# Side-chain changes in a minibinder against a PIN domain protein

The target is a PIN domain-containing protein from Pseudomonadota, possibly a single domain of the full protein.

Target sequence: MIVVDASAILAAILGETGGDRVFDHLDDALVSSVNVAEVYTYATVNRLPVGAIDAFFTETGINVVAFDHAQAVLTGQLADITRKSGLSLGDRSCLALAKLQAAEVLTADRAWQRFSDALGLTITLLR

Starting minibinder, 65 residues: SEKLKRLAKLKAELTKQFAIKWKKVKSKKGKKRLMRAFFKAMQAIEEGEEKVAFKIFKEIFGKDA

Predicted complex (target, then binder):
């Protein structure tokens, strides 16, 4: 079981290096609804075809996990560990989901690897 | 305008055919190629490039369309 962030999803949709690893995990991947919002935000700001984003989520069947109170508590608690690195709310929401699910994380963001030990998570880079 | 209506119809048909083809393609390499081609066609539609979008549509879905 893996959790993917917005950078991993975008790499898959845009064909960026390492993005095909997301297709390897479609049957066991999770993504927080907060990170889905980040994907649509990126697409809107950069004028990407939102319909292609829609089709990705619809057709891959990737499991979008609704952001709930337990995730919100952990997301807030992670701020203390991550404050020097400036991880966003969306970044912490991804890591919180991974902790709750005891799941591995797949991301393009190298800044996350330094938290692997502190969080007890395996954090894998796309490339 | 009539161009905007034609583009909306092409977008709807492209999306429908993508969903059908996605289920048929079993290999991960094939799915990656299909996603990339669909993204390019959708981007051409957003840019108003009707002929480019239709060409990609025919290349991906020609015999199935």

The site is mostly helical. Target residues Ile13, Leu14, Phe23 and Phe56 offer a hydrophobic surface, which continues across Leu48, Pro49 and the small Gly51, Ala52 and Ala55. Asp20, Asp24 and Glu59 add negative charge. The binder meets this site with its first two helices.

All structures and binding effects here are computed predictions, not experimental measurements.

## 1. F18S, K28V, K32M

Together, F18S, K28V and K32M reduce predicted binding. In the starting binder, Phe18 lies against target Ala55 and Glu59, Lys28 forms a salt bridge with target Asp24, and Lys32 meets target Asp20 and Phe23. The candidate has no reliable pose, perhaps because it gives up both an aromatic ring and complementary charge.

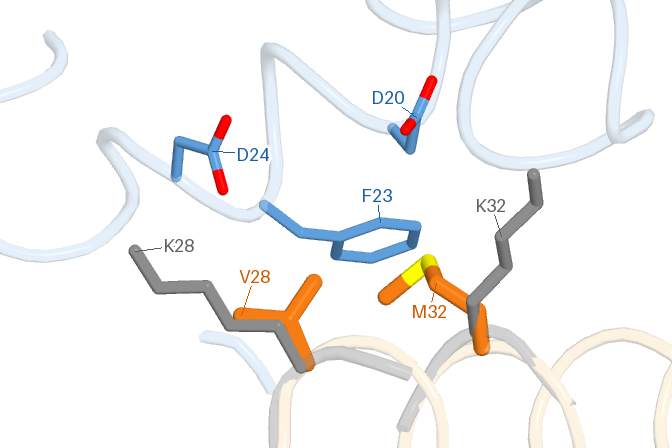
K32M and K28V laid onto the earlier pose, with old side chains gray, new ones orange, and target Asp20, Phe23 and Asp24 blue. Only one of the repeated predictions is pictured each time, with dashes for its possible hydrogen bonds; a bond that most other predictions lack is treated as absent in the text.

## 2. M42I

M42I has a strongly negative predicted effect. Binder Met42, on helix 2, covers target Pro49, Gly51 and Ala52, and with isoleucine the binder cannot be placed confidently. These small residues probably suit a flexible chain better than one branched near the backbone.

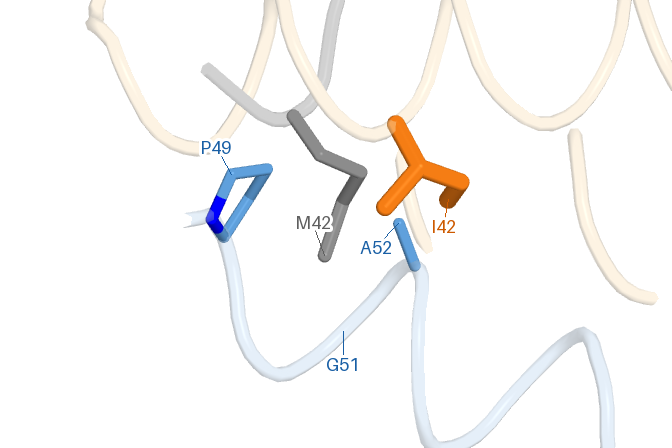
M42I beside target Pro49, Gly51 and Ala52.

## 3. F38Y, M42T

Predicted binding is reduced with F38Y and M42T. Binder Tyr38 keeps the phenylalanine's contacts with target Ala52 and Ala55, but the shorter Thr42 loses Gly51 and only grazes Pro49 and Ala52. That thinner packing may explain the result, even though binder Phe39 gains target Ala52.

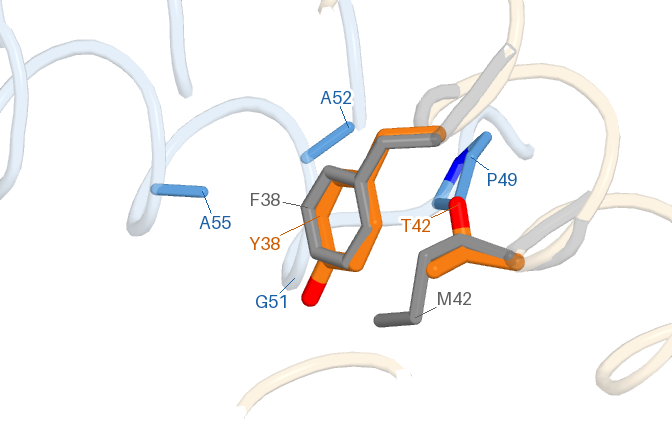
F38Y and M42T with target Pro49, Gly51, Ala52 and Ala55.

## 4. W22Y, Q43E, A65V

Combining W22Y, Q43E and A65V sharply reduces predicted binding. Binder Trp22, on helix 1, contacts target Phe23, Glu59 and Thr60 and hydrogen-bonds to the Glu59 backbone. Binder Gln43 touches target Pro49, while Ala65, in a loop, has no steady contact. No dependable pose remains. Losing the indole or adding an acid near an acidic site could each contribute.

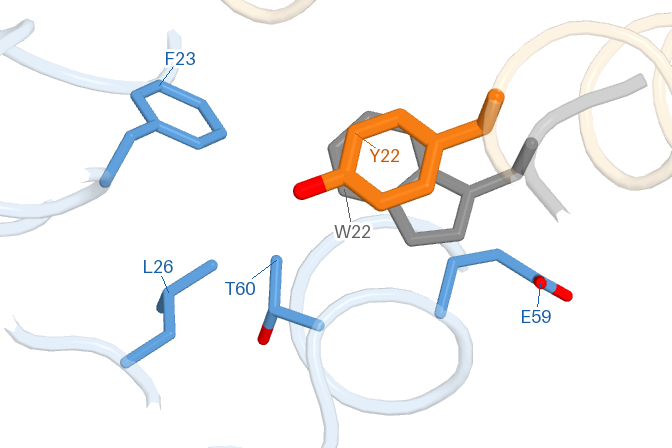
W22Y near target Phe23, Leu26, Glu59 and Thr60.

## 5. A19I, M42W

For A19I with M42W, the predicted effect is large and negative. Binder Ala19 sits against target Glu59, and Met42 against the target's Pro49 patch. Both replacements add bulk, so crowding is plausible, but the new pose is too uncertain to tell.

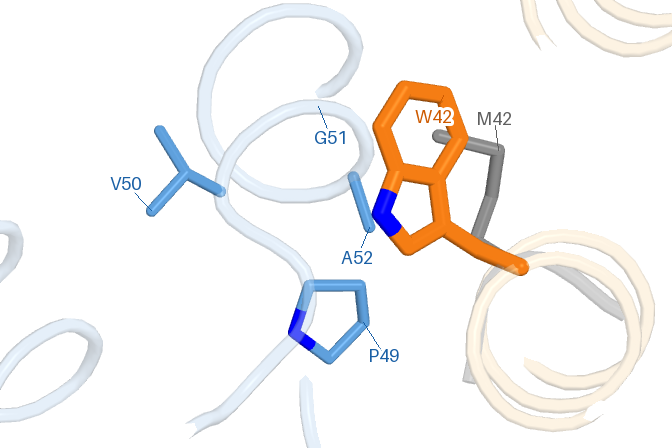
M42W laid onto the earlier pose, by target Pro49, Val50, Gly51 and Ala52.

## 6. F18I

F18I leaves predicted binding essentially unchanged. On binder helix 1, isoleucine loses the ring's contact with target Ala55 and only brushes Glu59. Gains elsewhere may compensate: binder Lys28 hydrogen-bonds to the target Asp24 backbone, and Phe39 reaches target Ala52. The change is not kept.

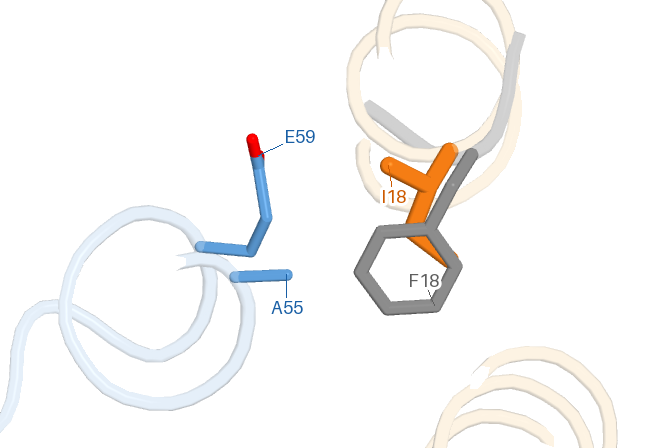
F18I opposite target Ala55 and Glu59.

## 7. M35I

With M35I, predicted binding is reduced. This helix 2 position still touches target Phe23 and Phe56, while binder Arg36 and Phe39 gain target Gly15 and Ala52, respectively. The contacts do not explain the loss, though a shorter, branched chain may fill the space less well.

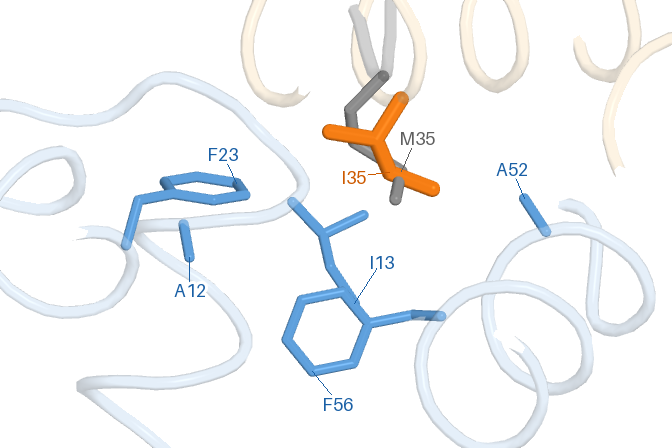
M35I among target Ile13, Phe23, Ala52 and Phe56.

## 8. F18V, F39L

The pair F18V and F39L greatly reduces predicted binding. Binder Phe39 spans target Ile13, Leu14, Leu48 and Pro49, and without both rings no convincing pose emerges. Since position 18 tolerates isoleucine, F39L is the likelier cause, although it is not tested alone.

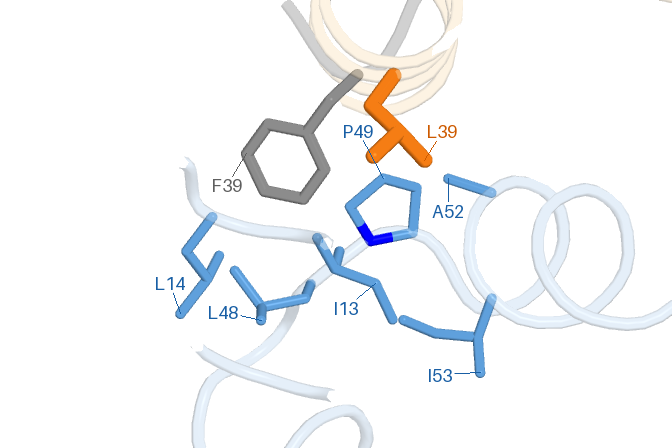
F39L with target Ile13, Leu14, Leu48 and Pro49.

## 9. M42T

On its own, M42T has a negative predicted effect. Methionine's packing over target Pro49, Gly51 and Ala52 gives way to an uncertain placement. Short, branched and polar, threonine seems a poor cover for this patch and could account for the loss in candidate 3.

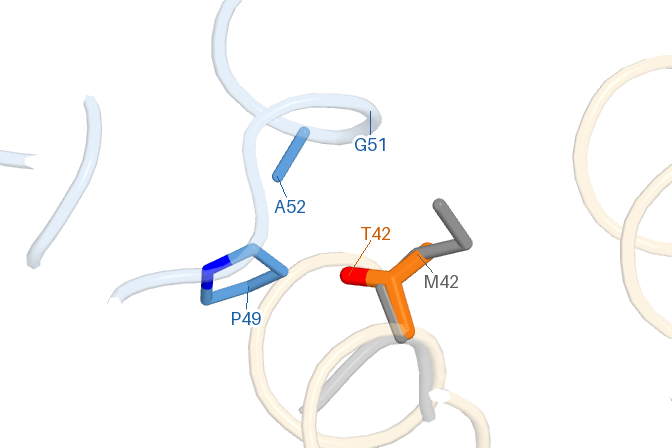
M42T against target Pro49, Gly51 and Ala52.

## 10. A41L

Predicted binding is about unchanged by A41L. Neither side chain at this helix 2 position steadily touches the target. Nearby, binder Phe39 gains target Ala52 and Met42 loses target Gly51. The starting design remains the running best.

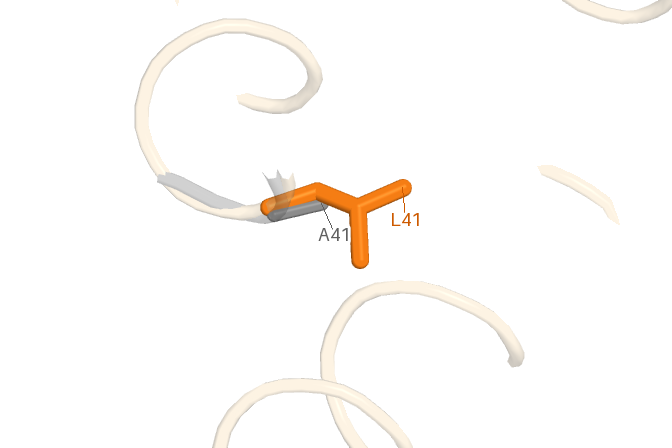
A41L, with no target residue close enough to draw.

## 11. M35F

M35F greatly improves predicted binding and gives a new running best. Binder Phe35 retains target Phe23 and Phe56 and also reaches Ile13. A broad, rigid ring probably fills this aromatic, hydrophobic region better than methionine or isoleucine. Elsewhere in the binder, Trp22 trades packing against target Glu59 for Leu26, Lys28 hydrogen-bonds to the target Asp24 backbone, and Phe39 adds target Ala52.

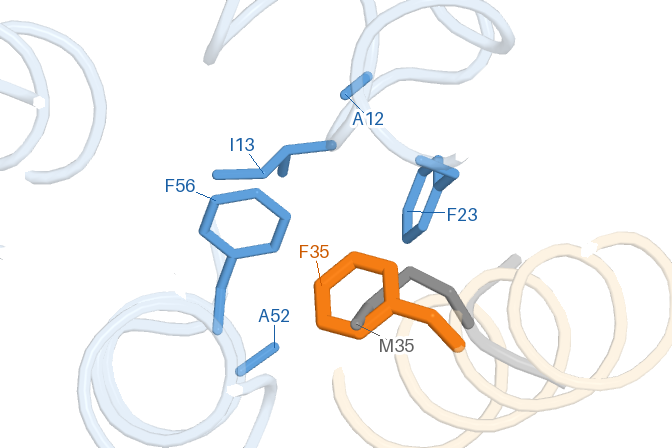
M35F among target Ile13, Phe23, Ala52 and Phe56.

## 12. K32R, R36L

The predicted effect of K32R and R36L is positive, and both join the running best. These helix 2 positions keep their target partners: Asp20 and Phe23 for Arg32, and Gly15 for Leu36. Binder Phe39 picks up target Leu48. Arginine may offer more surface while preserving charge, and leucine may sit better against the glycine, but their contributions cannot be separated.

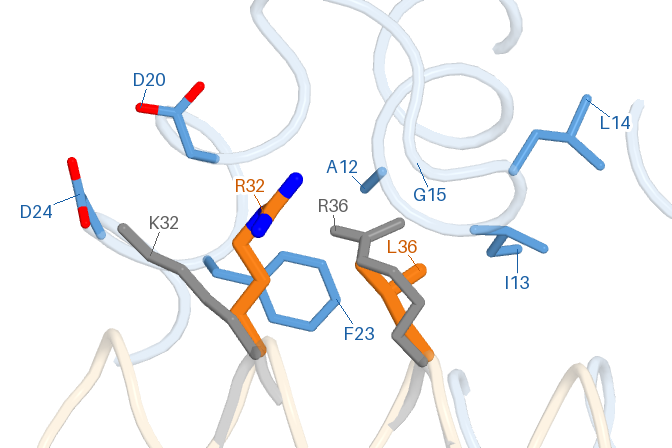
R36L and K32R near target Gly15, Asp20 and Phe23.

## 13. E46D

E46D is roughly neutral for predicted binding and is not kept. The shorter acid on binder helix 2 only skims target Pro49, and binder Trp22 loses its hydrogen bond. New contacts from binder Phe18 to target Glu59 and from Phe35 to target Ala52 may offset this.

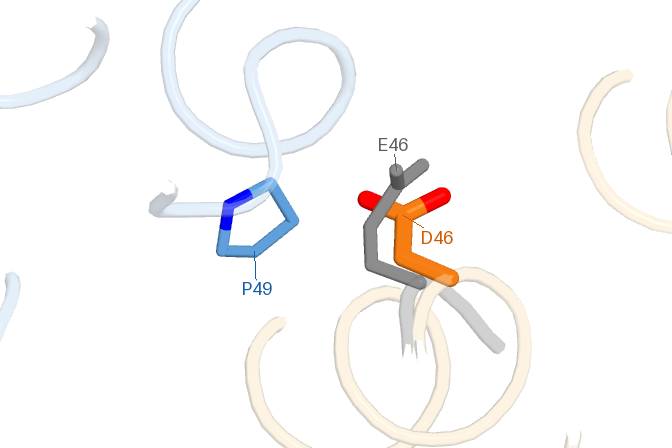
E46D beside target Pro49.

## 14. E46D, E47D

Pairing E46D with E47D leaves predicted binding about unchanged. Binder Asp46 lightly touches target Leu48 and Pro49, while position 47 has no steady partner before or after. Binder Phe35 gains target Ala52 and Gln43 hydrogen-bonds to the target Arg47 backbone, without evident benefit. Neither change is retained.

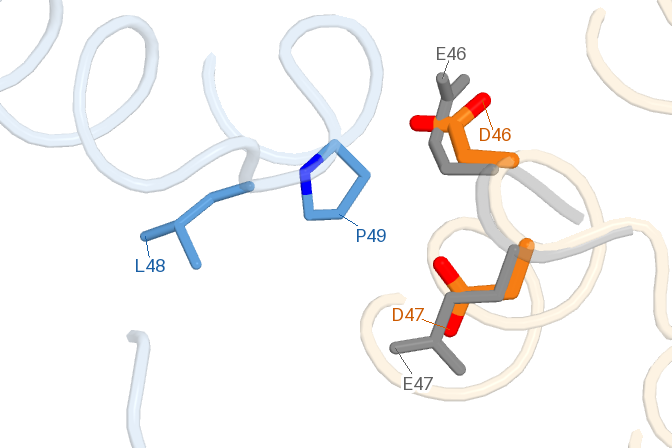
E46D and E47D by target Leu48 and Pro49.

## 15. W22Y, R32M, F35Y

With W22Y, R32M and F35Y, predicted binding is much reduced. All three binder positions contact target Phe23 in the running best, and the candidate finds no reliable placement. Possible causes include losing the tryptophan's hydrogen bond, removing charge near target Asp20, and burying a hydroxyl against target Ile13 and Phe56.

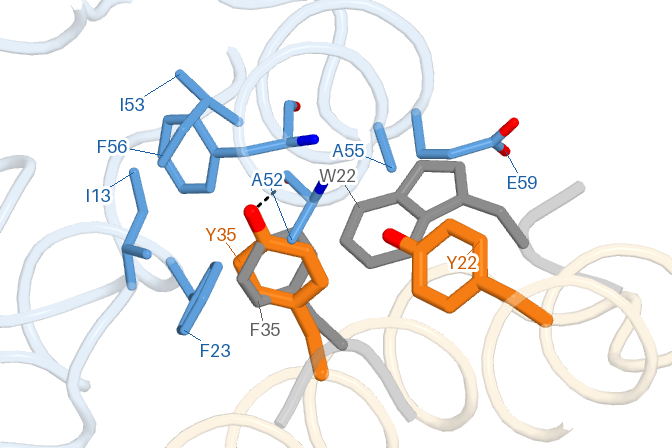
F35Y and W22Y with target Ile13, Phe23, Phe56 and Glu59.

## 16. A19K

A19K makes little difference to predicted binding. On binder helix 1, lysine keeps alanine's contact with target Glu59 and adds a salt bridge. The cost of ordering and partly desolvating the lysine may cancel that attraction. Ala19 stays.

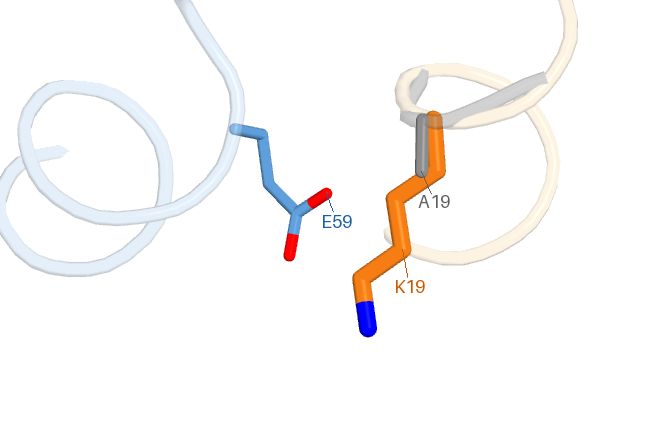
A19K opposite target Glu59.

## 17. E46D, F57Y

Predicted binding holds about level with E46D and F57Y. Binder Asp46 exchanges firm packing on target Pro49 for glancing contacts with Leu48, Pro49 and Val50, and Phe35 gains target Ala52. Position 57, on binder helix 3, has no steady target contact with either ring. The running best stands.

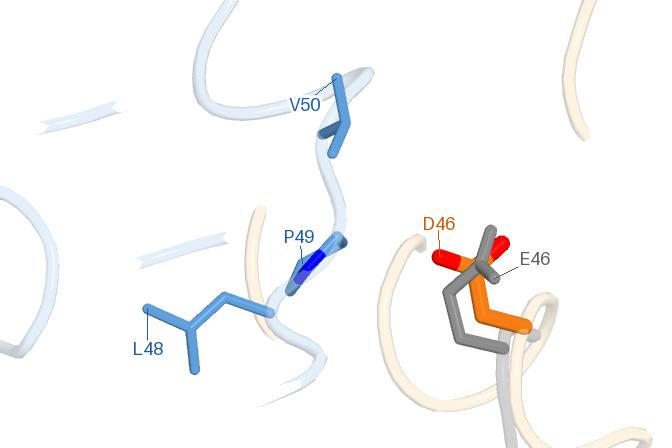
E46D near target Leu48, Pro49 and Val50.

## 18. L14A, E46D, F57Y

L14A, E46D and F57Y together improve predicted binding, and all are carried forward. Binder Asp46 rests on target Pro49 as glutamate does, while Phe18 gains target Glu59 and Phe35 gains target Ala52. Only L14A distinguishes this from candidate 17, so it appears to make the difference in this background. Neither leucine nor alanine at this helix 1 position steadily contacts the target, suggesting an indirect effect, perhaps on how the binder's helices settle.

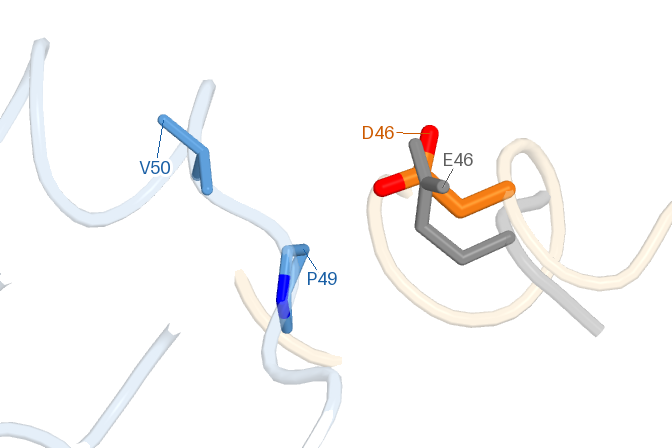
E46D next to target Pro49 and Val50.

## 19. F18L, K28R, R32L

The combination F18L, K28R and R32L has a strongly negative predicted effect. It removes the binder's ring from target Ala55 and Glu59, reshapes the cation at target Asp24, and removes the charge near target Asp20. Without a trustworthy pose, no single change can be blamed.

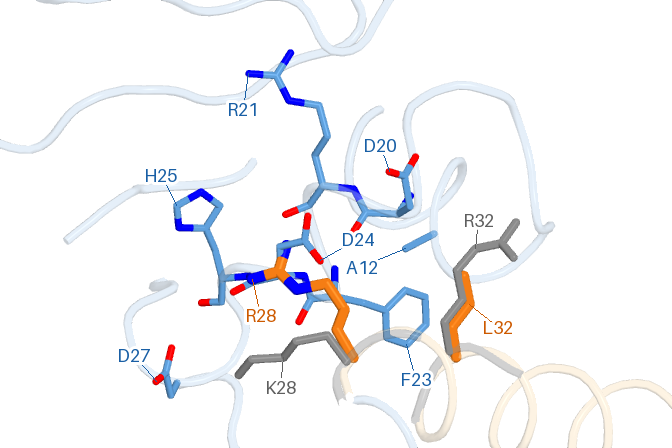
K28R and R32L laid onto the earlier pose, near target Asp20, Phe23 and Asp24.

## The overall best

Candidate 18 ranks highest, with a confidently modelled interface and predicted binding far better than the start. It carries L14A, K32R, M35F, R36L, E46D and F57Y.

Final sequence: SEKLKRLAKLKAEATKQFAIKWKKVKSKKGKRRLFLAFFKAMQAIDEGEEKVAFKIYKEIFGKDA

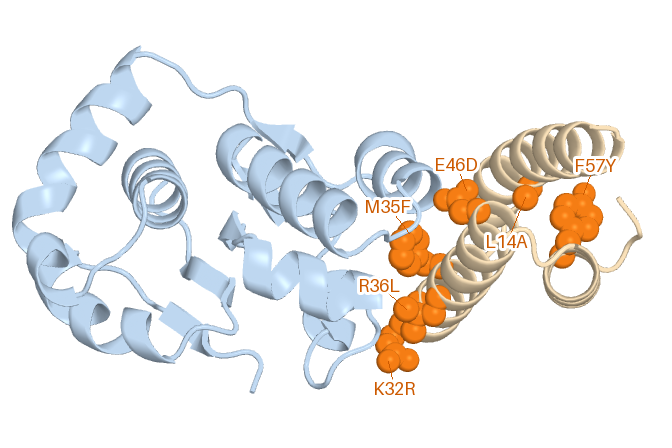
The final complex, with the target pale blue, the binder pale orange, and side chains that differ from the start as orange spheres.

## What this target wants

The predictions favor a hydrophobic face on binder helix 2. The clearest preferences are phenylalanine at 35, against target Ile13, Phe23, Ala52 and Phe56, and flexible methionine at 42, over target Pro49, Gly51 and Ala52. Combined changes also support, less directly, binder Trp22, Leu36 and Phe39, with Lys28 and Arg32 facing the target's aspartates. Alanine at binder position 14 appears helpful alongside Asp46 and Tyr57.

Binder positions 18, 19, 41 and 46 tolerate the single changes tried, and an extra salt bridge to target Glu59 brings no clear predicted gain. The predictions disfavor isoleucine at 35, isoleucine or threonine at 42, and combinations that replace binder Trp22 or Phe39 or remove the positive charge at 32.